User: The target is a Bacteroidota protein annotated as exonuclease RNase T and DNA polymerase III, possibly one domain of it.

Target sequence: MNFIIFDLEATCWEGRPPSKVQEVIEIGAVLMNGYGEVEAEFSRMVRPILNPRLSAYCQELTNIKQTEVDRASIFPVVVESFQDWGLMLDEDYILCSWGGMDKKLLLQDCQLHDIEDEWVDAHINIKHQYMELKRMRRPKGLRASVEAEGFDFTGPQHRALADAQNLAKIFLKYLDMWQF

Starting minibinder: QEALLDFLEDVAERTEDPDDKYNAFYNAIMLLRALGDDDGVDDIVDLFASFAEDDFDLMFYYYSLRRFLR

Computed backbone of the complex, before any changes:
């Protein structure tokens, strides 16, 4: 069983967006084997098609520049690379994210681009399981949880690979406790 | 602070309009920022995120509130 610990960034706006459809603009992930060893990392920008110009708000929040998305491949191309990198056709895997929104973003973009989405079905919401494991009444964000577990939160906040690497710290600490 | 989070949970569960949900959470964030309660602001944004996971209308608002997380 391989663990694909991932995070996404998406198009976003301050207040009401001109469209209610958000699109993935960055995929970051860590490939971890069943022994908790990190074997590879993935970091790719994705070029949005419905709203190709990033809002000033989105660029400020994510520190992703317009030029970075303009030169990126579109979602189907990046997903093909992501699936190959993750060995998703060759090995048993599960996608792991901090919360359920990233799964919904992947499914929405698969639908937008008319590509198959069964690869997204194998997913666990680590935030939800973390709350149960720690017997918490209310959710906490990734940064607060990483720091509460005694780890430093490293790398730029709101960037997909850095967030995935920080999530991997919590994931590894409780490797024997997650439910699949 | 617990009373404020209890109130916001009640608003999120009972209010149907996502704009009204967002406005309640936004106003609570502005209040706690004025008081310098950074932990409270983080808690409010994280609470909103949990409701946004089940509601696409809230998901885009959550990304608007992310700017307030430390």
């Amino acid at each position: 069983m391989n663990f694909i610990i991932f995070d996404l960034e998406a198009t976003c706006w301050e207040g009401r967006p001109p469209s209610k459809v958000q699109e993935v603009i960055e995929i970051g992930a860590v490939l971890m084997n069943g022994y908790g060893e990190v074997e590879a990392e993935f970091s790719r920008m994705v070029r949005p098609i419905l709203n190709p110009r990033l809002s000033a708000y989105c660029q400020e929040l994510t520190n992703i520049k317009q030029t970075e998305v303009d030169r990126a491949s579109i979602f189907p191309v990046v997903v093909e690379s992501f699936q190959d990198w993750g060995l998703m056709l060759d090995e048993d895997y599960i996608l792991c994210s901090w919360g359920g929104m990233d799964k919904k973003l992947l499914l929405q973009d698969c639908q937008l681009h008319d590509i198959e989405d069964e690869w997204v079905d194998a997913h666990i919401n680590i935030k939800h399981q973390y709350m149960e494991l720690k017997r918490m009444r209310r959710p906490k964000g990734l940064r607060a949880s990483v720091e509460a577990e005694g780890f430093d939160f490293t790398g730029p906040q709101h960037r997909a690979l850095a967030d995935a690497q920080n999530l991997a710290k919590i994931f590894l600490k409780y490797l024997d406790m997650w439910q699949f | 602070q617990e009373a404020l989070l209890d109130f916001l949970e009640d608003v999120a569960e009972r209010t149907e309009d996502p704009d009204d949900k967002y406005n309640a959470f936004y106003n609570a964030i502005m209040l706690l920022r004025a008081l310098g309660d950074d932990d409270g602001v983080d808690d409010i944004v994280d609470l909103f995120a949990s409701f946004a996971e089940d509601d696409f209308d809230l998901m885009f608002y959550y990304y608007s509130l992310r700017r307030f997380l430390r």

Where do they meet?

Reply: The binder's fourth helix lies against the target's loop around Glu14 and its helical residues Tyr57, Met101 and Lys104. Acidic side chains on binder helices 1 and 3 pair with target Arg137, Arg138, Lys140 and Lys127. All structures and binding changes here are computed predictions, not measurements.

User: With the start as our template, would F56P plus L69R loosen its grip?

Reply: Yes, the predicted grip loosens. In helix 4, binder Phe56 rests against target Lys104, while proline finds no lasting partner. Arg69, in the binder's tail, gains a backbone hydrogen bond to target His158, but binder Arg66 leaves target Leu61. Neither mutation can be blamed alone, and both are dropped.

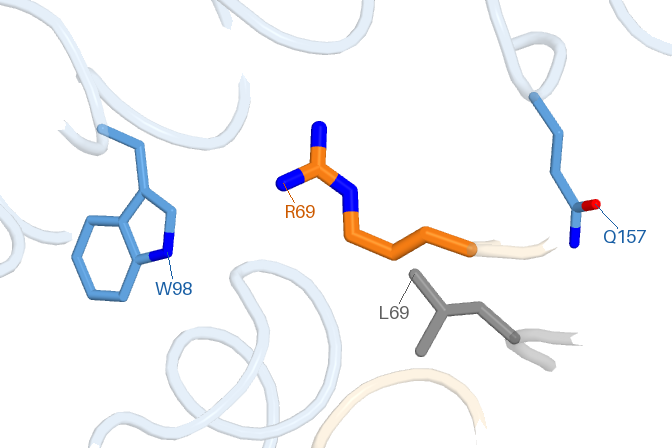
L69R beside target Trp98 and Gln157, with the old side chain gray, the new one orange and target residues blue. In every panel, a dashed line is a polar contact in that particular model; the text counts only contacts that most of the models share.

User: Is E9W tolerated without loss of affinity?

Reply: No, predicted affinity falls sharply. Binder Glu9, in helix 1, forms a salt bridge with target Arg138. Bulky, neutral tryptophan cannot do that, but the variant cannot be placed reliably, so the cause is uncertain.

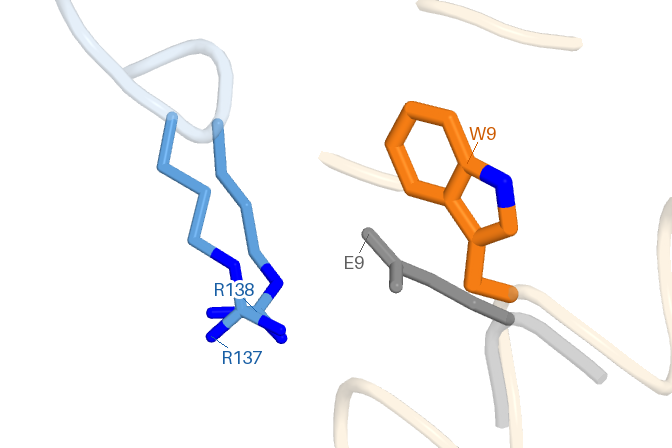
E9W beside target Arg137 and Arg138.

User: How does S64A stack up against the template?

Reply: Roughly level in predicted binding, so serine stays. Alanine at this helix 4 position loses a hydrogen bond to the backbone of target Gly15, but keeps the contact with target Glu14 and the backbone bond to target Tyr57. The hydroxyl seems dispensable.

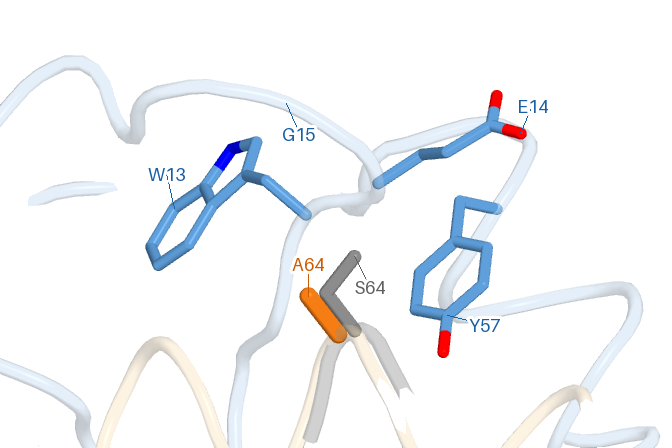
S64A among target Trp13, Glu14, Gly15 and Tyr57.

User: Would the binder lose grip with M59I?

Reply: No, its modelled grip tightens, and this becomes the template. In helix 4, methionine touches target Met101 and Leu105, whereas isoleucine touches Met101 and Lys104. Binder Tyr63 picks up target Leu105, and target Arg16 trades binder Asp19 for Asp57 and Phe60. The stiffer, branched side chain may seat the helix better.

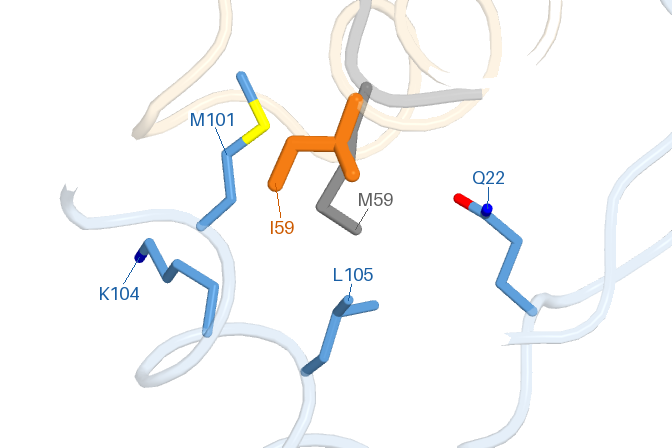
M59I among target Gln22, Met101, Lys104 and Leu105.

User: Can the new template take R70I without losing affinity?

Reply: No, the computed loss is large. The binder's last residue gives up its backbone hydrogen bond to target Gln157 and only grazes target Arg143. Binder Asp57 and Phe60 also leave target Arg16. Isoleucine has the same backbone, so it probably acts by repositioning the tail.

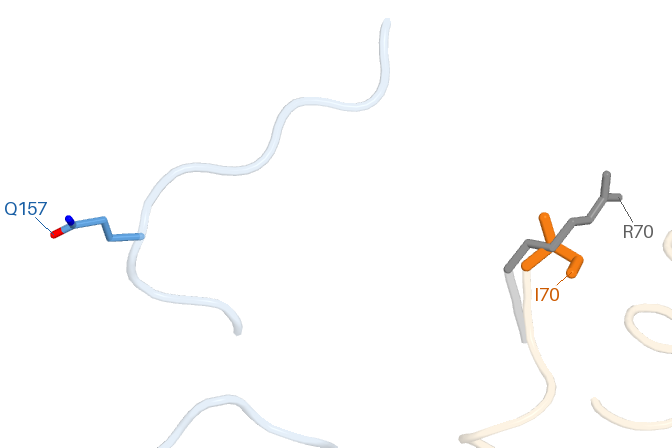
R70I beside target Gln157.

User: Where does E9D stand against the template?

Reply: Far behind in predicted binding, although aspartate keeps the salt bridge to target Arg138. Elsewhere, binder Asp57 loses target Arg16 and binder Phe60 loses target Trp13. Charge alone appears insufficient, and glutamate's extra reach may matter, though the contacts do not explain so large a drop.

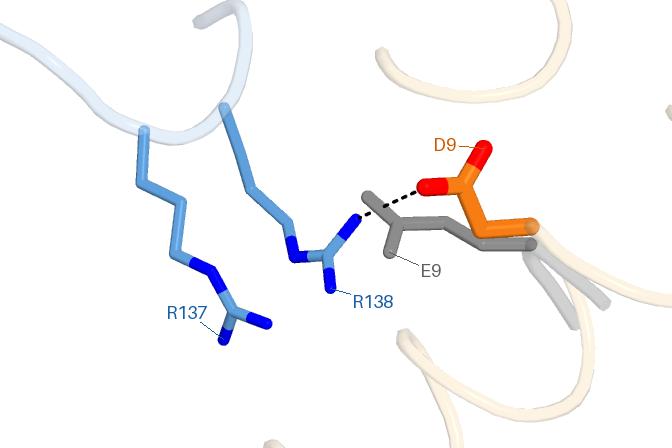
E9D beside target Arg137 and Arg138.

User: If L5Q and Y63N are made together, does the grip weaken?

Reply: Yes, it is expected to weaken. Binder position 5, in helix 1, still leans on target Arg138. In helix 4, Asn63 keeps target Cys12 and Tyr57 and adds a hydrogen bond to target Gln22, but lacks tyrosine's packing against target Ala10 and Leu105. Losing the ring could be the cost, but this round does not separate the mutations.

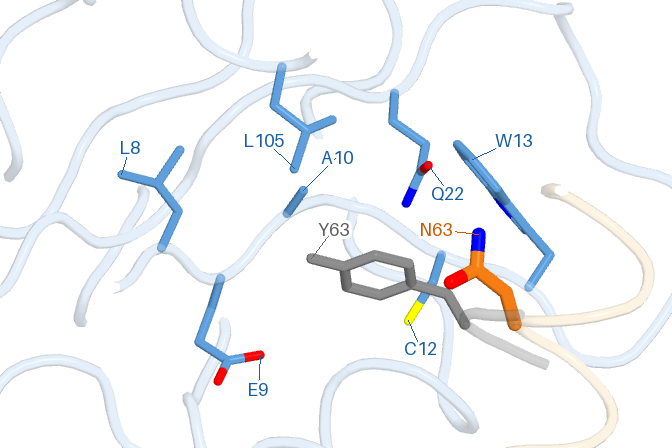
Y63N with target residues including Ala10, Cys12, Gln22 and Leu105.

User: Is affinity preserved with Y62S plus R66M?

Reply: No, predicted affinity drops. Both sit in helix 4. Serine scarcely reaches target Met101, which the tyrosine lies against. Methionine keeps target Leu61 but forfeits arginine's salt bridge to target Glu9 and hydrogen bond to target His158. Either the lost packing or the lost polar pairing could be responsible.

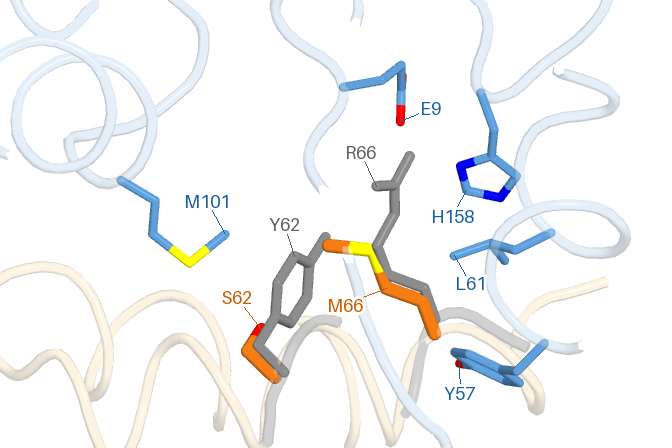
R66M and Y62S among target Glu9, Tyr57, Leu61, Met101 and His158.

User: How does I59D compare with the template?

Reply: Its modelled binding is far behind. Aspartate still touches target Met101 and even forms a salt bridge with target Lys104, while binder contacts with target Trp13 and Arg16 are lost or rearranged. Since methionine and isoleucine both do better, stripping water from a charge in this greasy spot probably costs more than the bridge repays.

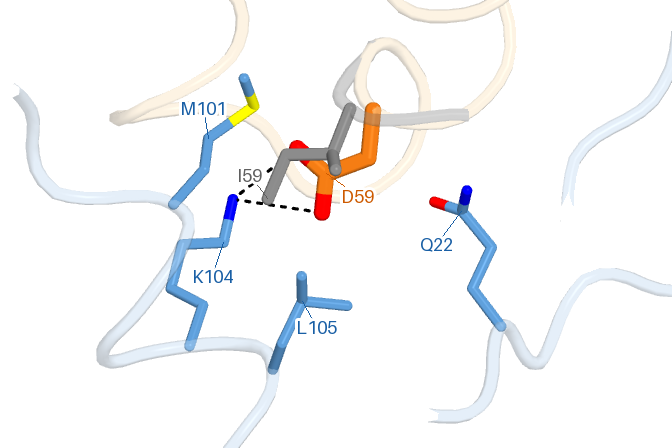
I59D among target Gln22, Met101, Lys104 and Leu105.

User: Would E53D with F60P loosen the binder's hold?

Reply: No, the predicted hold tightens, and both join Ile59 in the template. In helix 3, Asp53 keeps the salt bridge to target Lys127 and loses the hydrogen bond to target Asn125, but now bonds to the backbone of target Met101 as well as Gly100. Pro60, early in helix 4, retains target Pro17 and Gln22 while shedding phenylalanine's other contacts. The shorter acid may fit the backbone better, or proline may stiffen the helix start, but neither is tested alone.

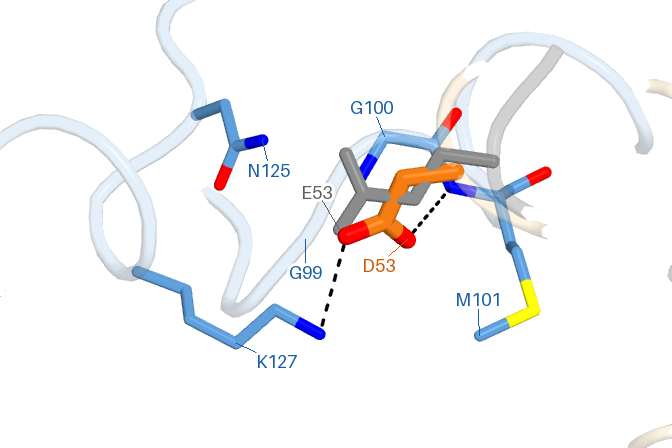
E53D among target Gly99, Gly100, Met101, Asn125 and Lys127.

User: Does this template tolerate S50H?

Reply: Yes, with computed affinity about unchanged, so it is not adopted. Serine in helix 3 touches target Pro139, and histidine also reaches target Met131. That extra contact brings no evident benefit.

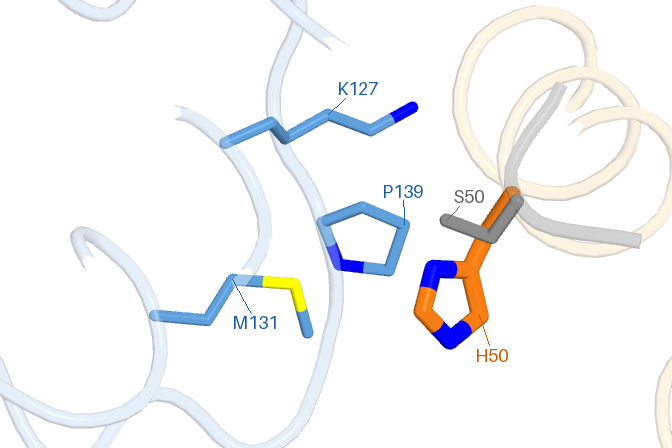
S50H beside target Lys127, Met131 and Pro139.

User: How does N23E measure up?

Reply: About level in predicted binding, and the template stands. Binder Asn23, in helix 2, has no stable target contact, while glutamate pairs with target Arg16. Competition from water may leave such a bridge worth little.

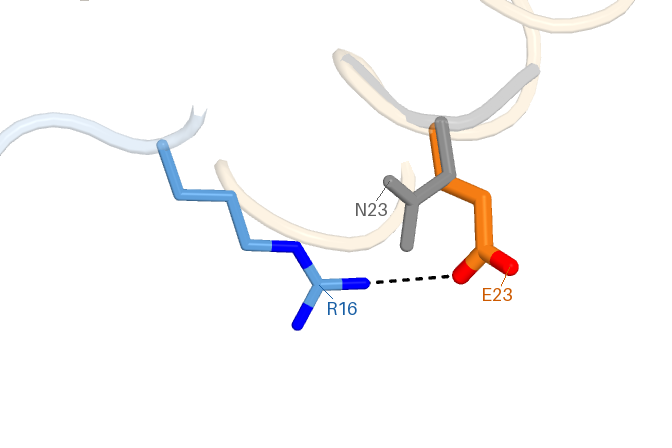
N23E beside target Arg16.

User: Would F56Q cost any grip?

Reply: No, the modelled grip is much the same, and phenylalanine stays. Glutamine still lies against target Lys104 and replaces packing on target Gln108 with a hydrogen bond, so a ring seems unnecessary here.

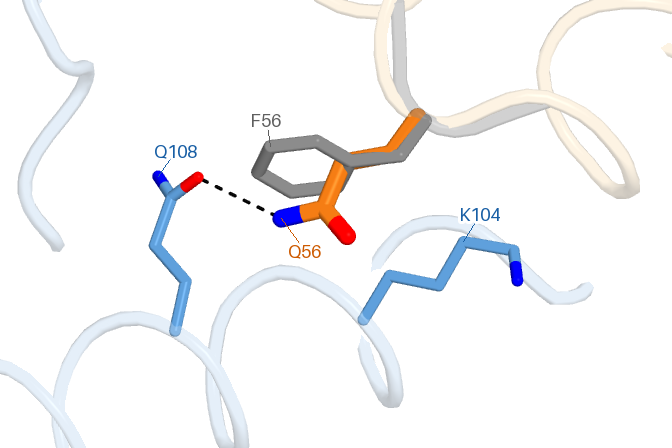
F56Q beside target Lys104 and Gln108.

User: Is R67W tolerated without loss of affinity?

Reply: Yes, expected affinity hardly moves, and arginine is retained. In helix 4, tryptophan gives up the salt bridge to target Glu14, keeps target Tyr57 and adds target Glu60 and Leu61. Broader packing may offset the lost charge pair.

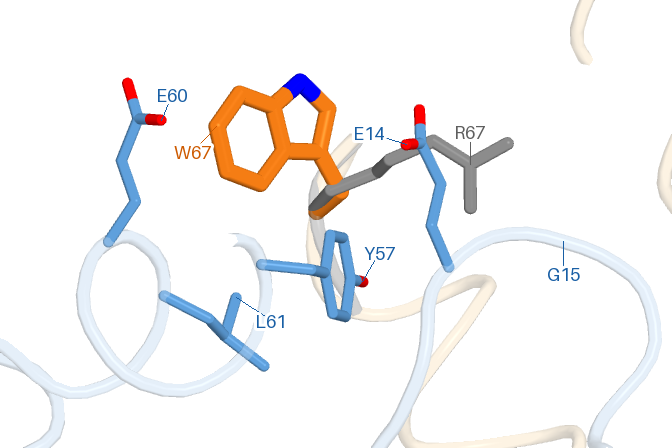
R67W among target Glu14, Gly15, Tyr57, Glu60 and Leu61.

User: How does D53M stack up against the template?

Reply: Far behind in predicted binding. Methionine still covers target Gly99 and Gly100, but loses the hydrogen bonds to the target backbone and the salt bridge to target Lys127. Binder Ala52 and Ile59 lose some packing too. This suggests that the carboxylate, shared by glutamate and aspartate, anchors this region.

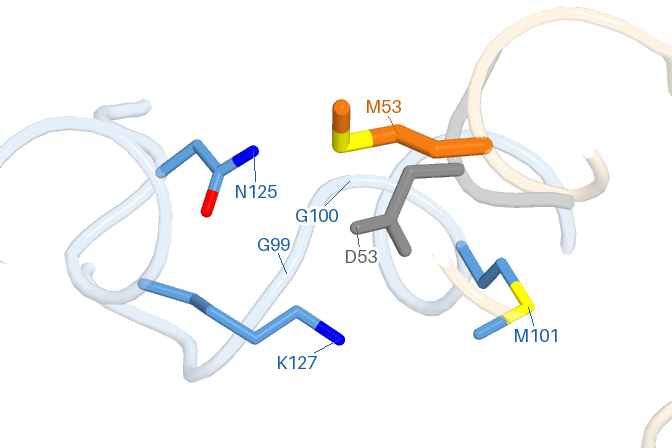
D53M among target Gly99, Gly100, Met101, Asn125 and Lys127.

User: Which design comes out best overall?

Reply: The template carrying E53D, M59I and F60P. Its predicted binding is far better than the start's, and its interface is modelled with confidence.

Final sequence: QEALLDFLEDVAERTEDPDDKYNAFYNAIMLLRALGDDDGVDDIVDLFASFADDDFDLIPYYYSLRRFLR

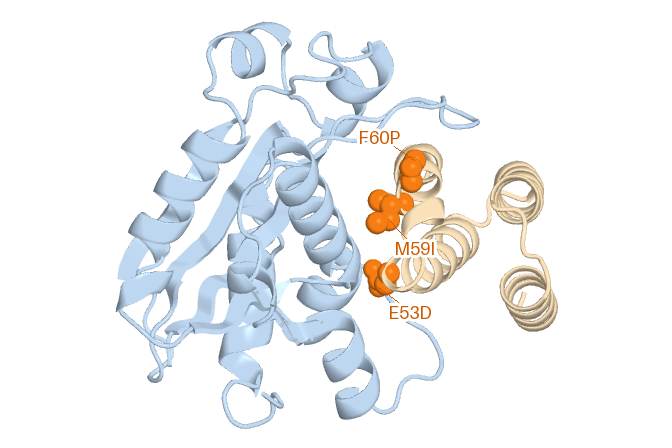
The final complex, with the target pale blue, the binder pale orange and the side chains changed by E53D, M59I and F60P as orange spheres.

User: What does this target want from a binder?

Reply: The predictions favor an acid at binder position 53, facing target Lys127 and the Gly100 backbone, and a branched hydrophobic residue at 59 against target Met101. Aspartate at 53 and proline at 60 are favored as a pair. The predictions also favor keeping binder Glu9 opposite target Arg138 and binder Arg70 near target Gln157. Binder Tyr62, Tyr63 and Arg66 look worth keeping, though that evidence comes only from paired mutations.

Binder positions 23, 50, 56, 64 and 67 each accept a substitution with little predicted effect. The changes to avoid are removing the acid at 53, placing one at 59, putting aspartate or tryptophan at 9, and ending the chain with isoleucine.